# Reading the interface of a minibinder against a DUF1318 protein

The target is a DUF1318 domain-containing protein from Sphingomonadales: MLRTTLIAALIAVTAPALAQTADPVIEAARNAGKVGEQADGYLGLVSGGDADLKARVDQINIKRKAVYTDLAAKRGVTINEVAAATACQLFRDRVGPGQAYRGENGQWTQRQGSAPVVMPSFCGG

The starting design is a 65-residue minibinder: NFTQYEIDHLFPAFKKLARKMAKIEMEKVKKEEPGLSKKELREIRKQLETLFRIQLREFIRAVQQ

Folding the sequences together gives this model.
Amino acid sequence: MLRTTLIAALIAVTAPALAQTADPVIEAARNAGKVGEQADGYLGLVSGGDADLKARVDQINIKRKAVYTDLAAKRGVTINEVAAATACQLFRDRVGPGQAYRGENGQWTQRQGSAPVVMPSFCGG
Amino acid sequence: NFTQYEIDHLFPAFKKLARKMAKIEMEKVKKEEPGLSKKELREIRKQLETLFRIQLREFIRAVQQ
């Protein structure tokens, strides 16, 4: 009971609020099959794009790497572990019908309608 | 409502990560509070797992751009 107070103080440290605003150019590119989620936890260009699209993807990936790094350092896990677990969730949440994703085999795939995304083996499904 | 498939696949990798994060944090707790009983340690570990699952949900919401 008394030691629960110390643990509650440790637990009271909340994750930082990561304020992210959806980029409409990126969302349009997802819908067009030009960008997609990858099994490594980063956004990828399916077949390349113009310099503006690449810069936007790079900026998202820089921010993702920063937050993966911060969480990994804070919790004593590796950056790759954080990124891989994140990829599993992104495959569930950010790959809509007809959108592209790049699986653990390194190949781009288009999600067929409402069929489930083919999950990487490390996602536990 | 989430489908059973979404529930089963939504969190397996994050549940595993949250358990690992709780295990690592427990080593700090044991060092800082060496007199905790096995029962107290189990309770703290469960609380840490719950906290880290919540934090990972917030983390992923921020990453989704």
């Amino acid at each position: 009971m008394l030691r629960t107070t110390l643990i509650a103080a440790l637990i009271a440290v909340t994750a930082p609020a990561l304020a992210q605003t959806a980029d409409p150019v990126i969302e349009a590119a997802r819908n067009a099959g030009k960008v997609g989620e990858q099994a490594d936890g980063y956004l990828g260009l399916v077949s390349g794009g113009d310099a503006d699209l690449k810069a936007r993807v790079d900026q998202i990936n820089i921010k993702r790497k920063a937050v993966y790094t911060d969480l990994a350092a804070k919790r004593g896990v590796t950056i790759n572990e954080v990124a891989a677990a994140t990829a599993c969730q992104l495959f569930r949440d950010r790959v809509g019908p007809g959108q592209a994703y790049r699986g653990e085999n390194g190949q781009w795939t288009q999600r067929q309608g409402s069929a489930p995304v083919v999950m990487p083996s490390f996602c536990g499904g | 409502n989430f489908t059973q498939y979404e529930i089963d696949h939504l969190f397996p990798a994050f549940k595993k990560l949250a358990r690992k994060m709780a295990k690592i944090e427990m080593e700090k707790v044991k060092k800082e509070e060496p007199g905790l009983s096995k029962k107290e340690l189990r309770e703290i570990r469960k609380q840490l797992e719950t906290l880290f699952r919540i934090q990972l949900r917030e983390f992923i919401r921020a990453v989704q751009q």

The target's site is largely helical. It offers nonpolar side chains (V67, Y68, L71, V82), polar and charged ones (R75, E81, Q89), and a terminal loop containing C123 and G124. The binder meets it mainly with helices 2 and 3.

Every structure and outcome here is a computed prediction, not a laboratory measurement. Each trial edits the running best binder, initially the starting design.

## Trial 1: E40L

Problem: Binder E40, in helix 3, only grazes target R3. Does E40L disrupt the predicted association?

Solution: No, predicted association is essentially unaffected, and the edit is dropped. The leucine finds no lasting partner, so its nonpolar surface probably goes unused.

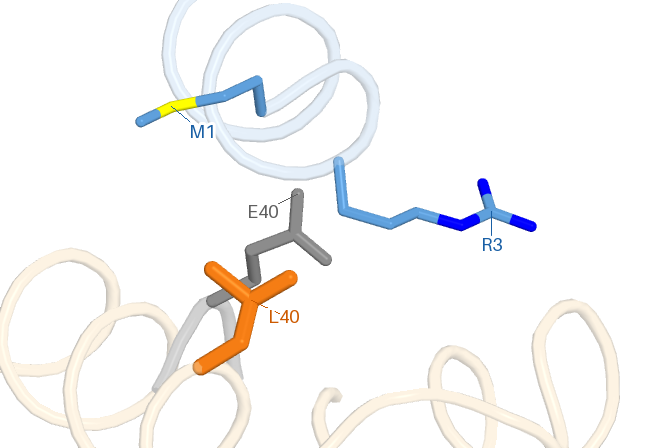
E40L near target M1 and R3, with the old side chain gray, the new one orange and target residues blue. Dashes in these pictures mark polar contacts in a single prediction; the discussion ignores those that don't recur across predictions.

## Trial 2: E32D

Problem: Binder E32, in helix 2, makes no stable target contact. What does E32D do to predicted affinity?

Solution: It leaves it about unchanged, so E32 stays. The shorter acid also lacks a partner, which likely explains the indifference.

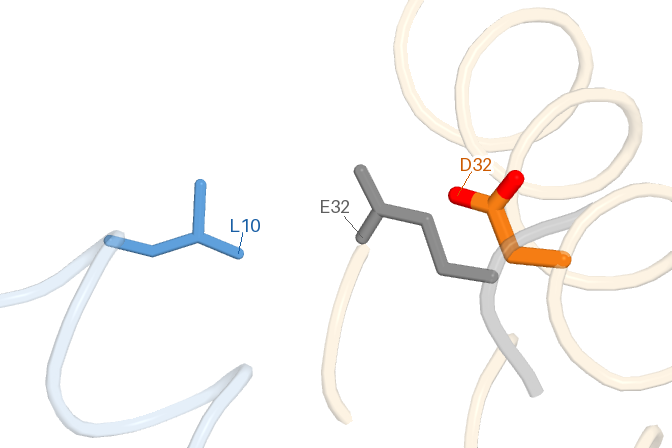
E32D with target L10.

## Trial 3: F11S

Problem: Binder F11, in the loop before helix 2, just brushes target Q89. What happens to predicted affinity with F11S?

Solution: Predicted affinity rises sharply, and F11S joins the running best. Serine hydrogen-bonds to target Q89 through both backbone and side chain, and rests against target R92. A polar residue probably settles against this polar patch more readily than a phenyl ring.

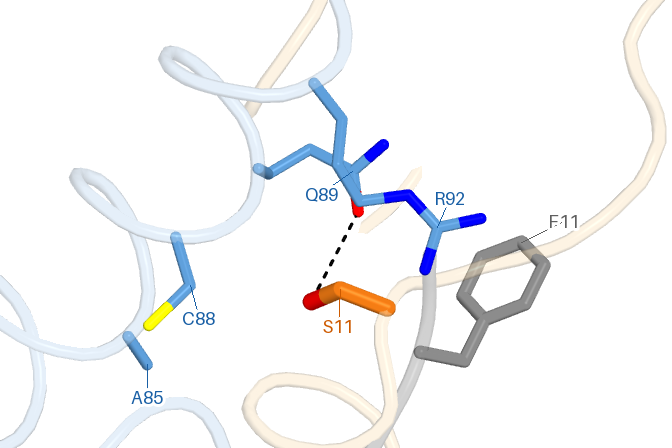
F11S with target A85, C88, Q89 and R92.

## Trial 4: F59V

Problem: Binder F59, in helix 3, lies against target V67, Y68, L71 and V82. Is F59V expected to hold the target more firmly than the running best does?

Solution: Yes, the modelled hold is firmer, and the edit is kept. Valine retains target V67 and Y68, while binder Q55 reaches target L71 and binder A62 reaches target V67. The smaller side chain may let the helix seat more closely.

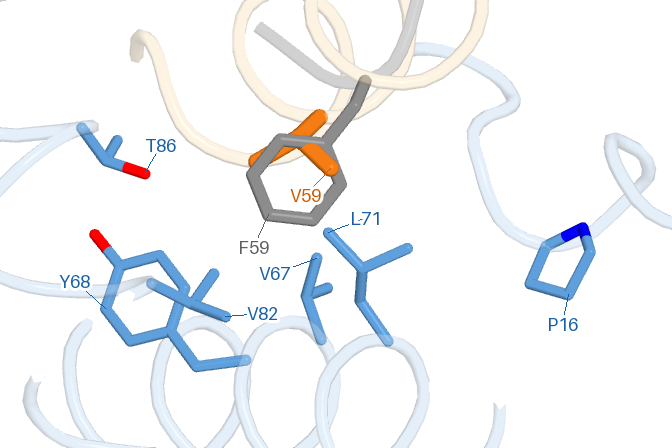
F59V with target V67, Y68, L71 and V82.

## Trial 5: F14V, K16R and R57L

Problem: In binder helix 2, F14 contacts target A85, T86 and Q89, while K16 has no lasting partner. Binder R57, in helix 3, skims target Q89 and D93. Do F14V, K16R and R57L together disrupt the predicted association?

Solution: No, predicted association is promoted, and all three carry forward. The valine touches only target A85, the arginine hydrogen-bonds to the backbone of target F122, and the leucine has no stable contact. Binder E25 gains a salt bridge to target R75. Less bulk may improve the fit, but no single edit can be credited.

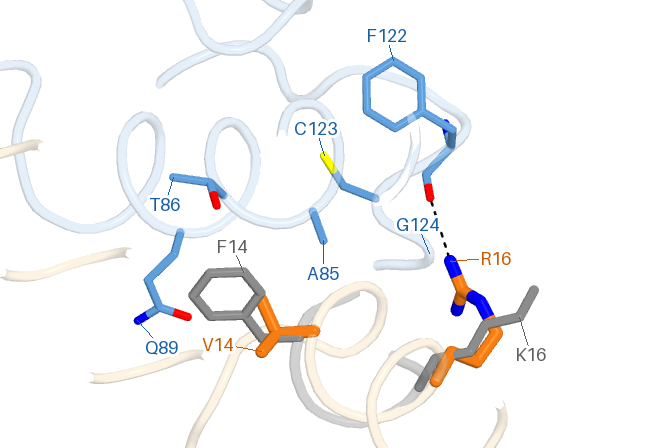
F14V and K16R with target A85, T86, Q89 and F122.

## Trial 6: L10E, F52E and V59L

Problem: Binder loop residue L10 grazes target Q89 and R92. In binder helix 3, F52 leans on target R75, and V59 on target V67, Y68 and L71. What do L10E, F52E and V59L do to predicted affinity?

Solution: They lower it, so none is kept. Binder E52 forms a salt bridge with target R75, and the other edited positions keep their partners. However, binder M21 and L56 lose target L71, and binder V63 loses target Y68. The larger leucine may displace its neighbours, though its effect is not isolated.

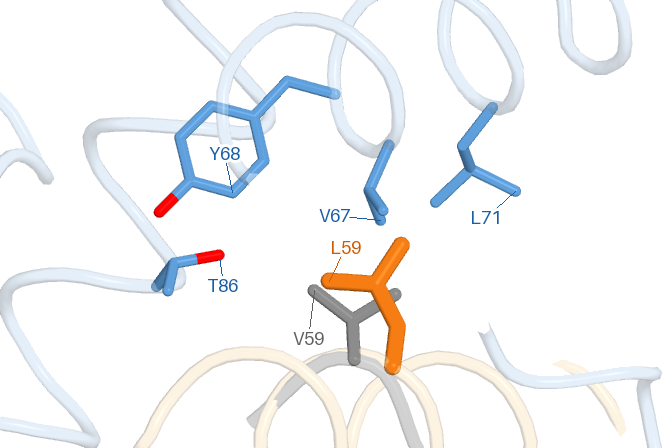
V59L with target V67, Y68, L71 and T86, the old binder overlaid on the new pose.

## Trial 7: E25Q

Problem: Binder E25, in helix 2, forms a salt bridge with target R75. What happens to predicted affinity with E25Q?

Solution: Predicted affinity holds steady, and E25 remains. The neutral glutamine gives up the bridge and touches target L10, while binder Q65 gains hydrogen bonds. The bridge appears dispensable or readily offset.

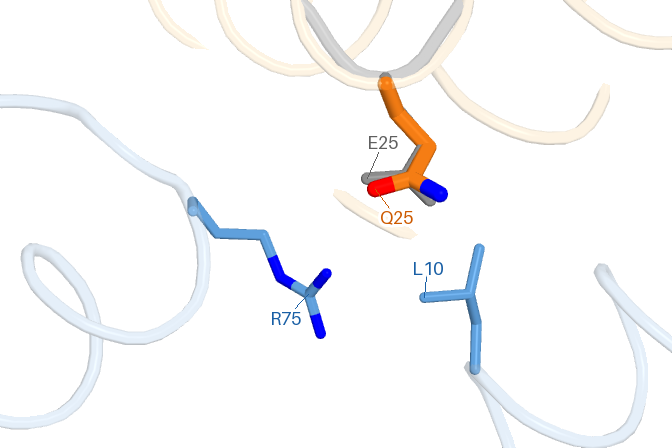
E25Q with target L10 and R75, the old binder overlaid on the new pose.

## Trial 8: A13L, M21W and I60Y

Problem: In binder helix 2, A13 meets target C88 and C123, and M21 meets target L71 and R75. Binder I60, in helix 3, contacts target T86 and Q89. Are A13L, M21W and I60Y expected to hold the target more firmly?

Solution: No, the modelled hold is weaker, and the running best stands. Leucine and tryptophan reach additional target residues, and tyrosine trades target T86 for L90. Yet binder L17 loses target V77 and V82, and binder S11 loses target C88. The combined bulk may disturb existing packing.

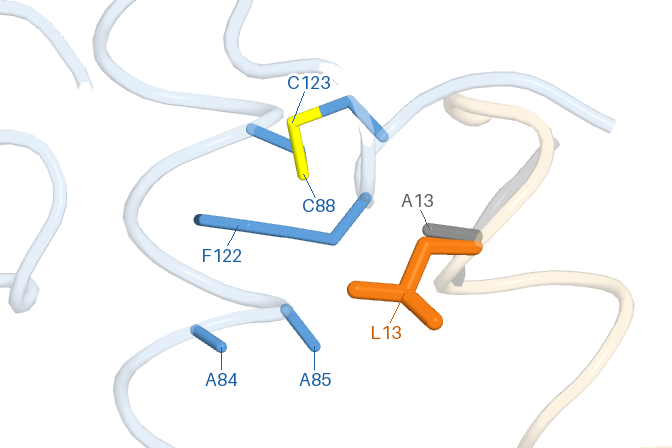
A13L with target A84, A85, C88, F122 and C123, the old binder overlaid on the new pose.

## Trial 9: V14N, V59F and V63M

Problem: Binder V14 touches target A85. Along binder helix 3, V59 contacts target V67, Y68 and L71, and V63 contacts target R64, Y68 and L90. Do V14N, V59F and V63M disrupt the predicted association?

Solution: Yes, predicted association weakens, so the valines stay. Asparagine hydrogen-bonds to the backbone of target A85, but phenylalanine loses target Y68 and methionine loses target L90. Crowding at binder position 59 would agree with trial 4, though the other edits may contribute.

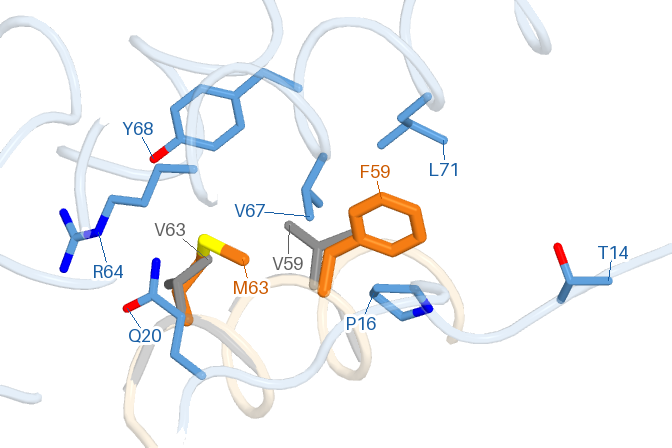
V63M and V59F with target R64, V67, Y68 and L71, the old binder overlaid on the new pose.

## Trial 10: A13S

Problem: Binder A13 nestles against target C88 and C123, sharing a backbone hydrogen bond with the latter. What does A13S do to predicted affinity?

Solution: It leaves it much the same, and A13 stays. Serine keeps both neighbours without the backbone bond, suggesting that a small residue is enough here.

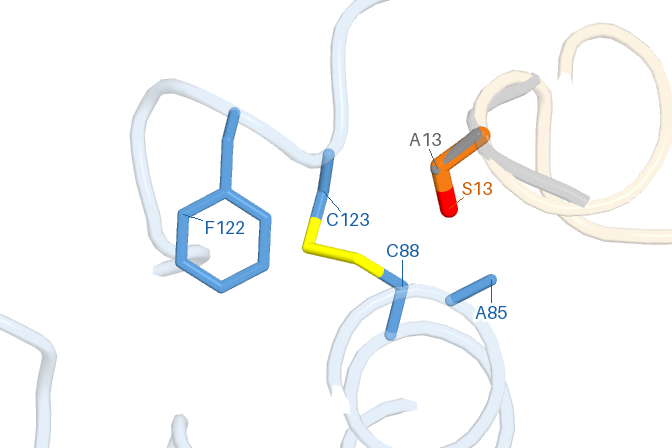
A13S with target A85, C88, F122 and C123.

## Trial 11: H9T

Problem: Binder loop residue H9 hydrogen-bonds through its backbone to target R92. What happens to predicted affinity with H9T?

Solution: Predicted affinity holds steady, and the edit is set aside. Threonine makes the same backbone bond, so the side chain probably matters little.

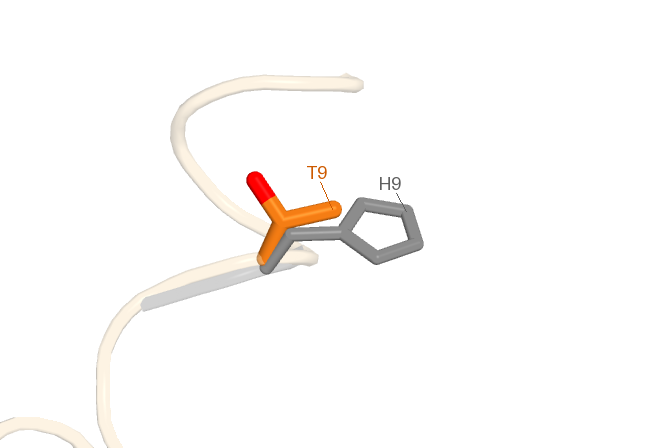
H9T, the old binder overlaid on the new pose, with no target residue near enough to draw.

## Trial 12: Q55E

Problem: Binder Q55, in helix 3, rests on target L71. Is Q55E expected to hold the target more firmly?

Solution: No, the modelled hold is about as firm, and Q55 stays. Glutamate keeps that contact and adds salt bridges to target K74 and R75. The cost of drawing charges out of water may cancel their attraction.

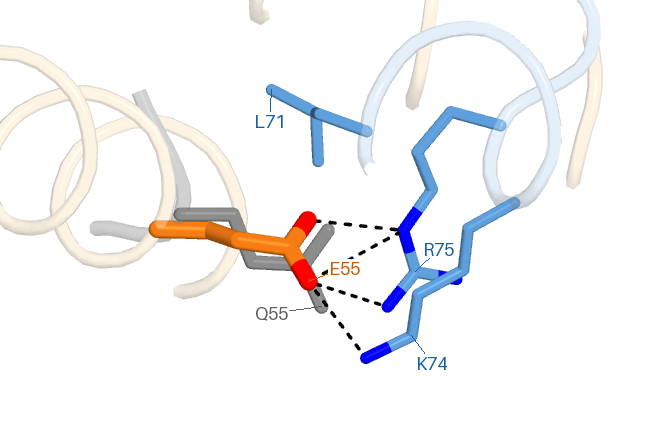
Q55E with target L71, K74 and R75.

## Trial 13: S11Q

Problem: Binder S11 touches target C88 and Q89, with a backbone hydrogen bond to the latter. Does S11Q disrupt the predicted association?

Solution: No, predicted association is essentially unaffected, and S11 remains. Glutamine preserves these contacts and reaches target R92. The loop apparently has room for a longer polar residue.

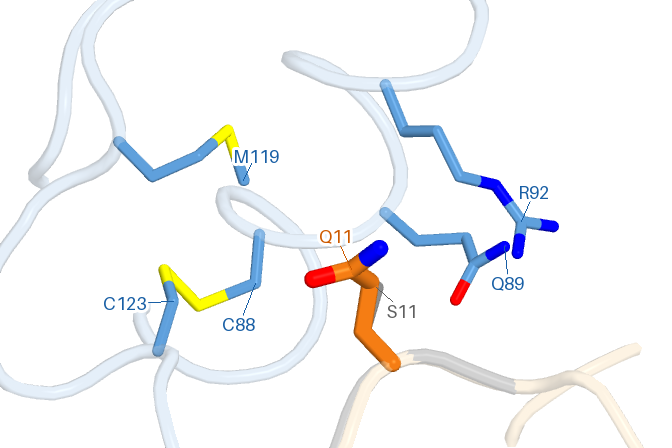
S11Q with target C88, Q89 and R92, the old binder overlaid on the new pose.

## Trial 14: Q64L

Problem: Binder Q64, at the end of helix 3, lies against target L90 and R94. What does Q64L do to predicted affinity?

Solution: It leaves it about unchanged, so Q64 stays. Leucine has the same partners, and this end of the helix may be too exposed to reward a nonpolar residue.

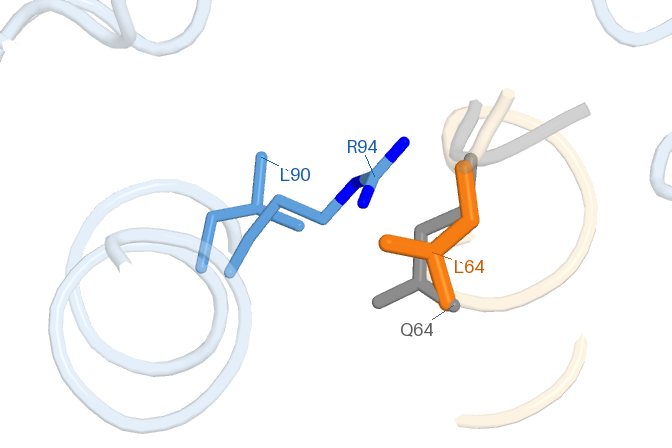
Q64L with target L90 and R94, the old binder overlaid on the new pose.

## Trial 15: S11D, Q55E and Q64M

Problem: Binder S11 meets target C88 and Q89, binder Q55 meets target L71, and binder Q64 meets target L90 and R94. What happens to predicted affinity with S11D, Q55E and Q64M?

Solution: Predicted affinity holds steady, and none is adopted. Aspartate keeps the backbone bond to target Q89 and pairs with target R92, glutamate pairs with target K74 and R75, and methionine's backbone bonds to target R94. Binder H9 loses its bond to target R92, so gains and losses may balance.

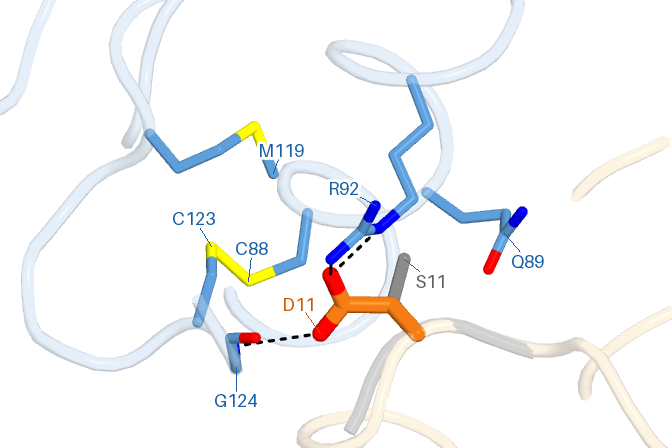
S11D with target C88, Q89, R92 and G124, the old binder overlaid on the new pose.

## Trial 16: R16L

Problem: Binder R16 hydrogen-bonds to the backbone of target F122. Is R16L expected to hold the target more firmly?

Solution: No, the modelled hold is about as firm, and R16 stays. Leucine makes no lasting contact, which suggests that the arginine's bond is not the main source of the gain in trial 5.

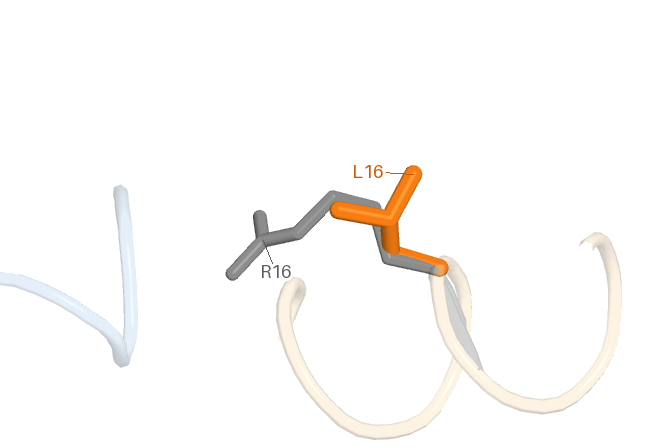
R16L, the old binder overlaid on the new pose, with no target residue near enough to draw.

## Trial 17: L10H

Problem: Binder L10 lightly brushes target Q89 and R92. Does L10H disrupt the predicted association?

Solution: Yes, predicted association weakens, and the edit is dropped. The backbone bond to target R92 shifts from binder H9 to H10, and binder V14 loses target A85. Leucine may help position the loop, though the contacts do not settle this.

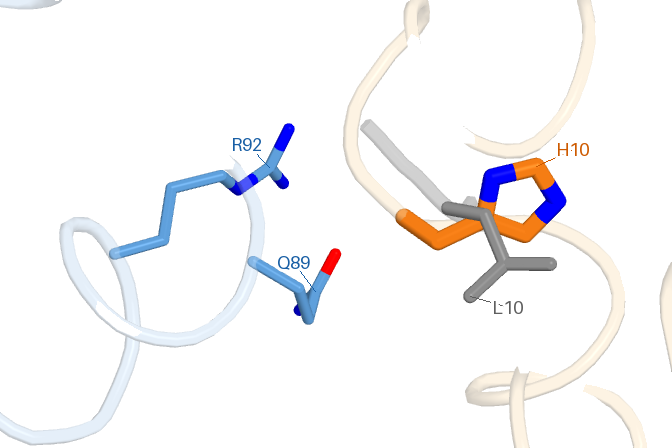
L10H with target Q89 and R92.

## Trial 18: S11H

Problem: Binder S11 sits against target C88 and Q89. What does S11H do to predicted affinity?

Solution: It leaves it about unchanged, so S11 stays. Histidine keeps the backbone bond to target Q89 and also reaches target R92, M119 and C123. Since this ring fits, polarity probably explains serine's advantage over phenylalanine better than size alone.

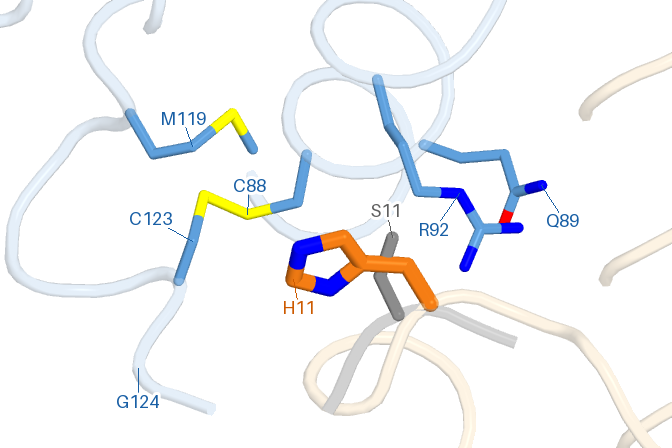
S11H with target C88, Q89, R92, M119 and C123.

## Trial 19: L56F

Problem: Binder L56, in helix 3, contacts target L71. What happens to predicted affinity with L56F?

Solution: Predicted affinity holds steady, and L56 remains. The ring extends to target V82, A85 and T86, but binder M21 loses target L71, perhaps offsetting the added packing.

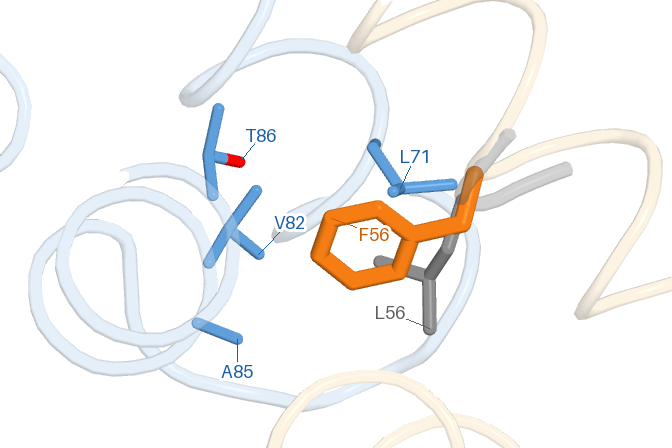
L56F with target L71, V82, A85 and T86.

## The overall best design

The best design comes from trial 5 and carries F11S, F14V, K16R, R57L and F59V: NFTQYEIDHLSPAVKRLARKMAKIEMEKVKKEEPGLSKKELREIRKQLETLFRIQLLEVIRAVQQ

It is predicted to bind far better than the starting design, and its interface is modelled with confidence.

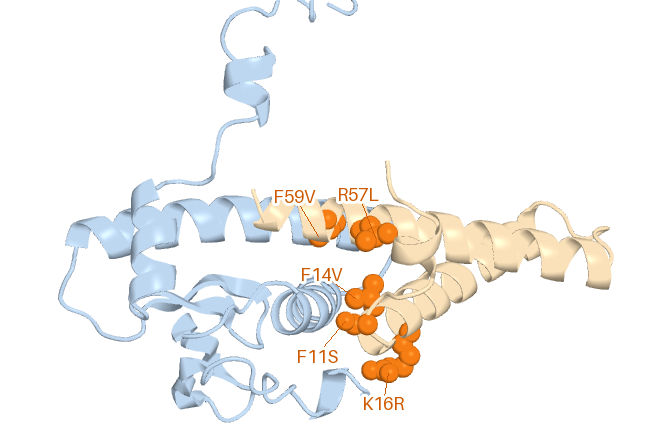
The final complex, with the target pale blue, the binder pale orange and side chains that differ from the start as orange spheres.

## What this target wants from a binder

The predictions most strongly favor a polar residue at binder position 11, with its backbone bonded to target Q89. Serine, glutamine and histidine perform alike, and aspartate is tolerated alongside other edits. Next door, binder position 10 does better with leucine than with histidine.

On binder helix 3, the predictions favor a compact valine at position 59 against target V67, Y68 and L71, flanked by the binder's nonpolar L56, I60 and V63. On helix 2, the best design sets small A13 against target C88 and C123, V14 against target A85, and the longer L17 and M21 against target V82 and L71, respectively. Evidence for these supporting positions comes mostly from contacts and combined edits.

The predictions argue against phenylalanine at binder positions 11 and 59, and against enlarging several packed residues at once. Extra salt bridges to target K74, R75 or R92 bring no clear predicted benefit.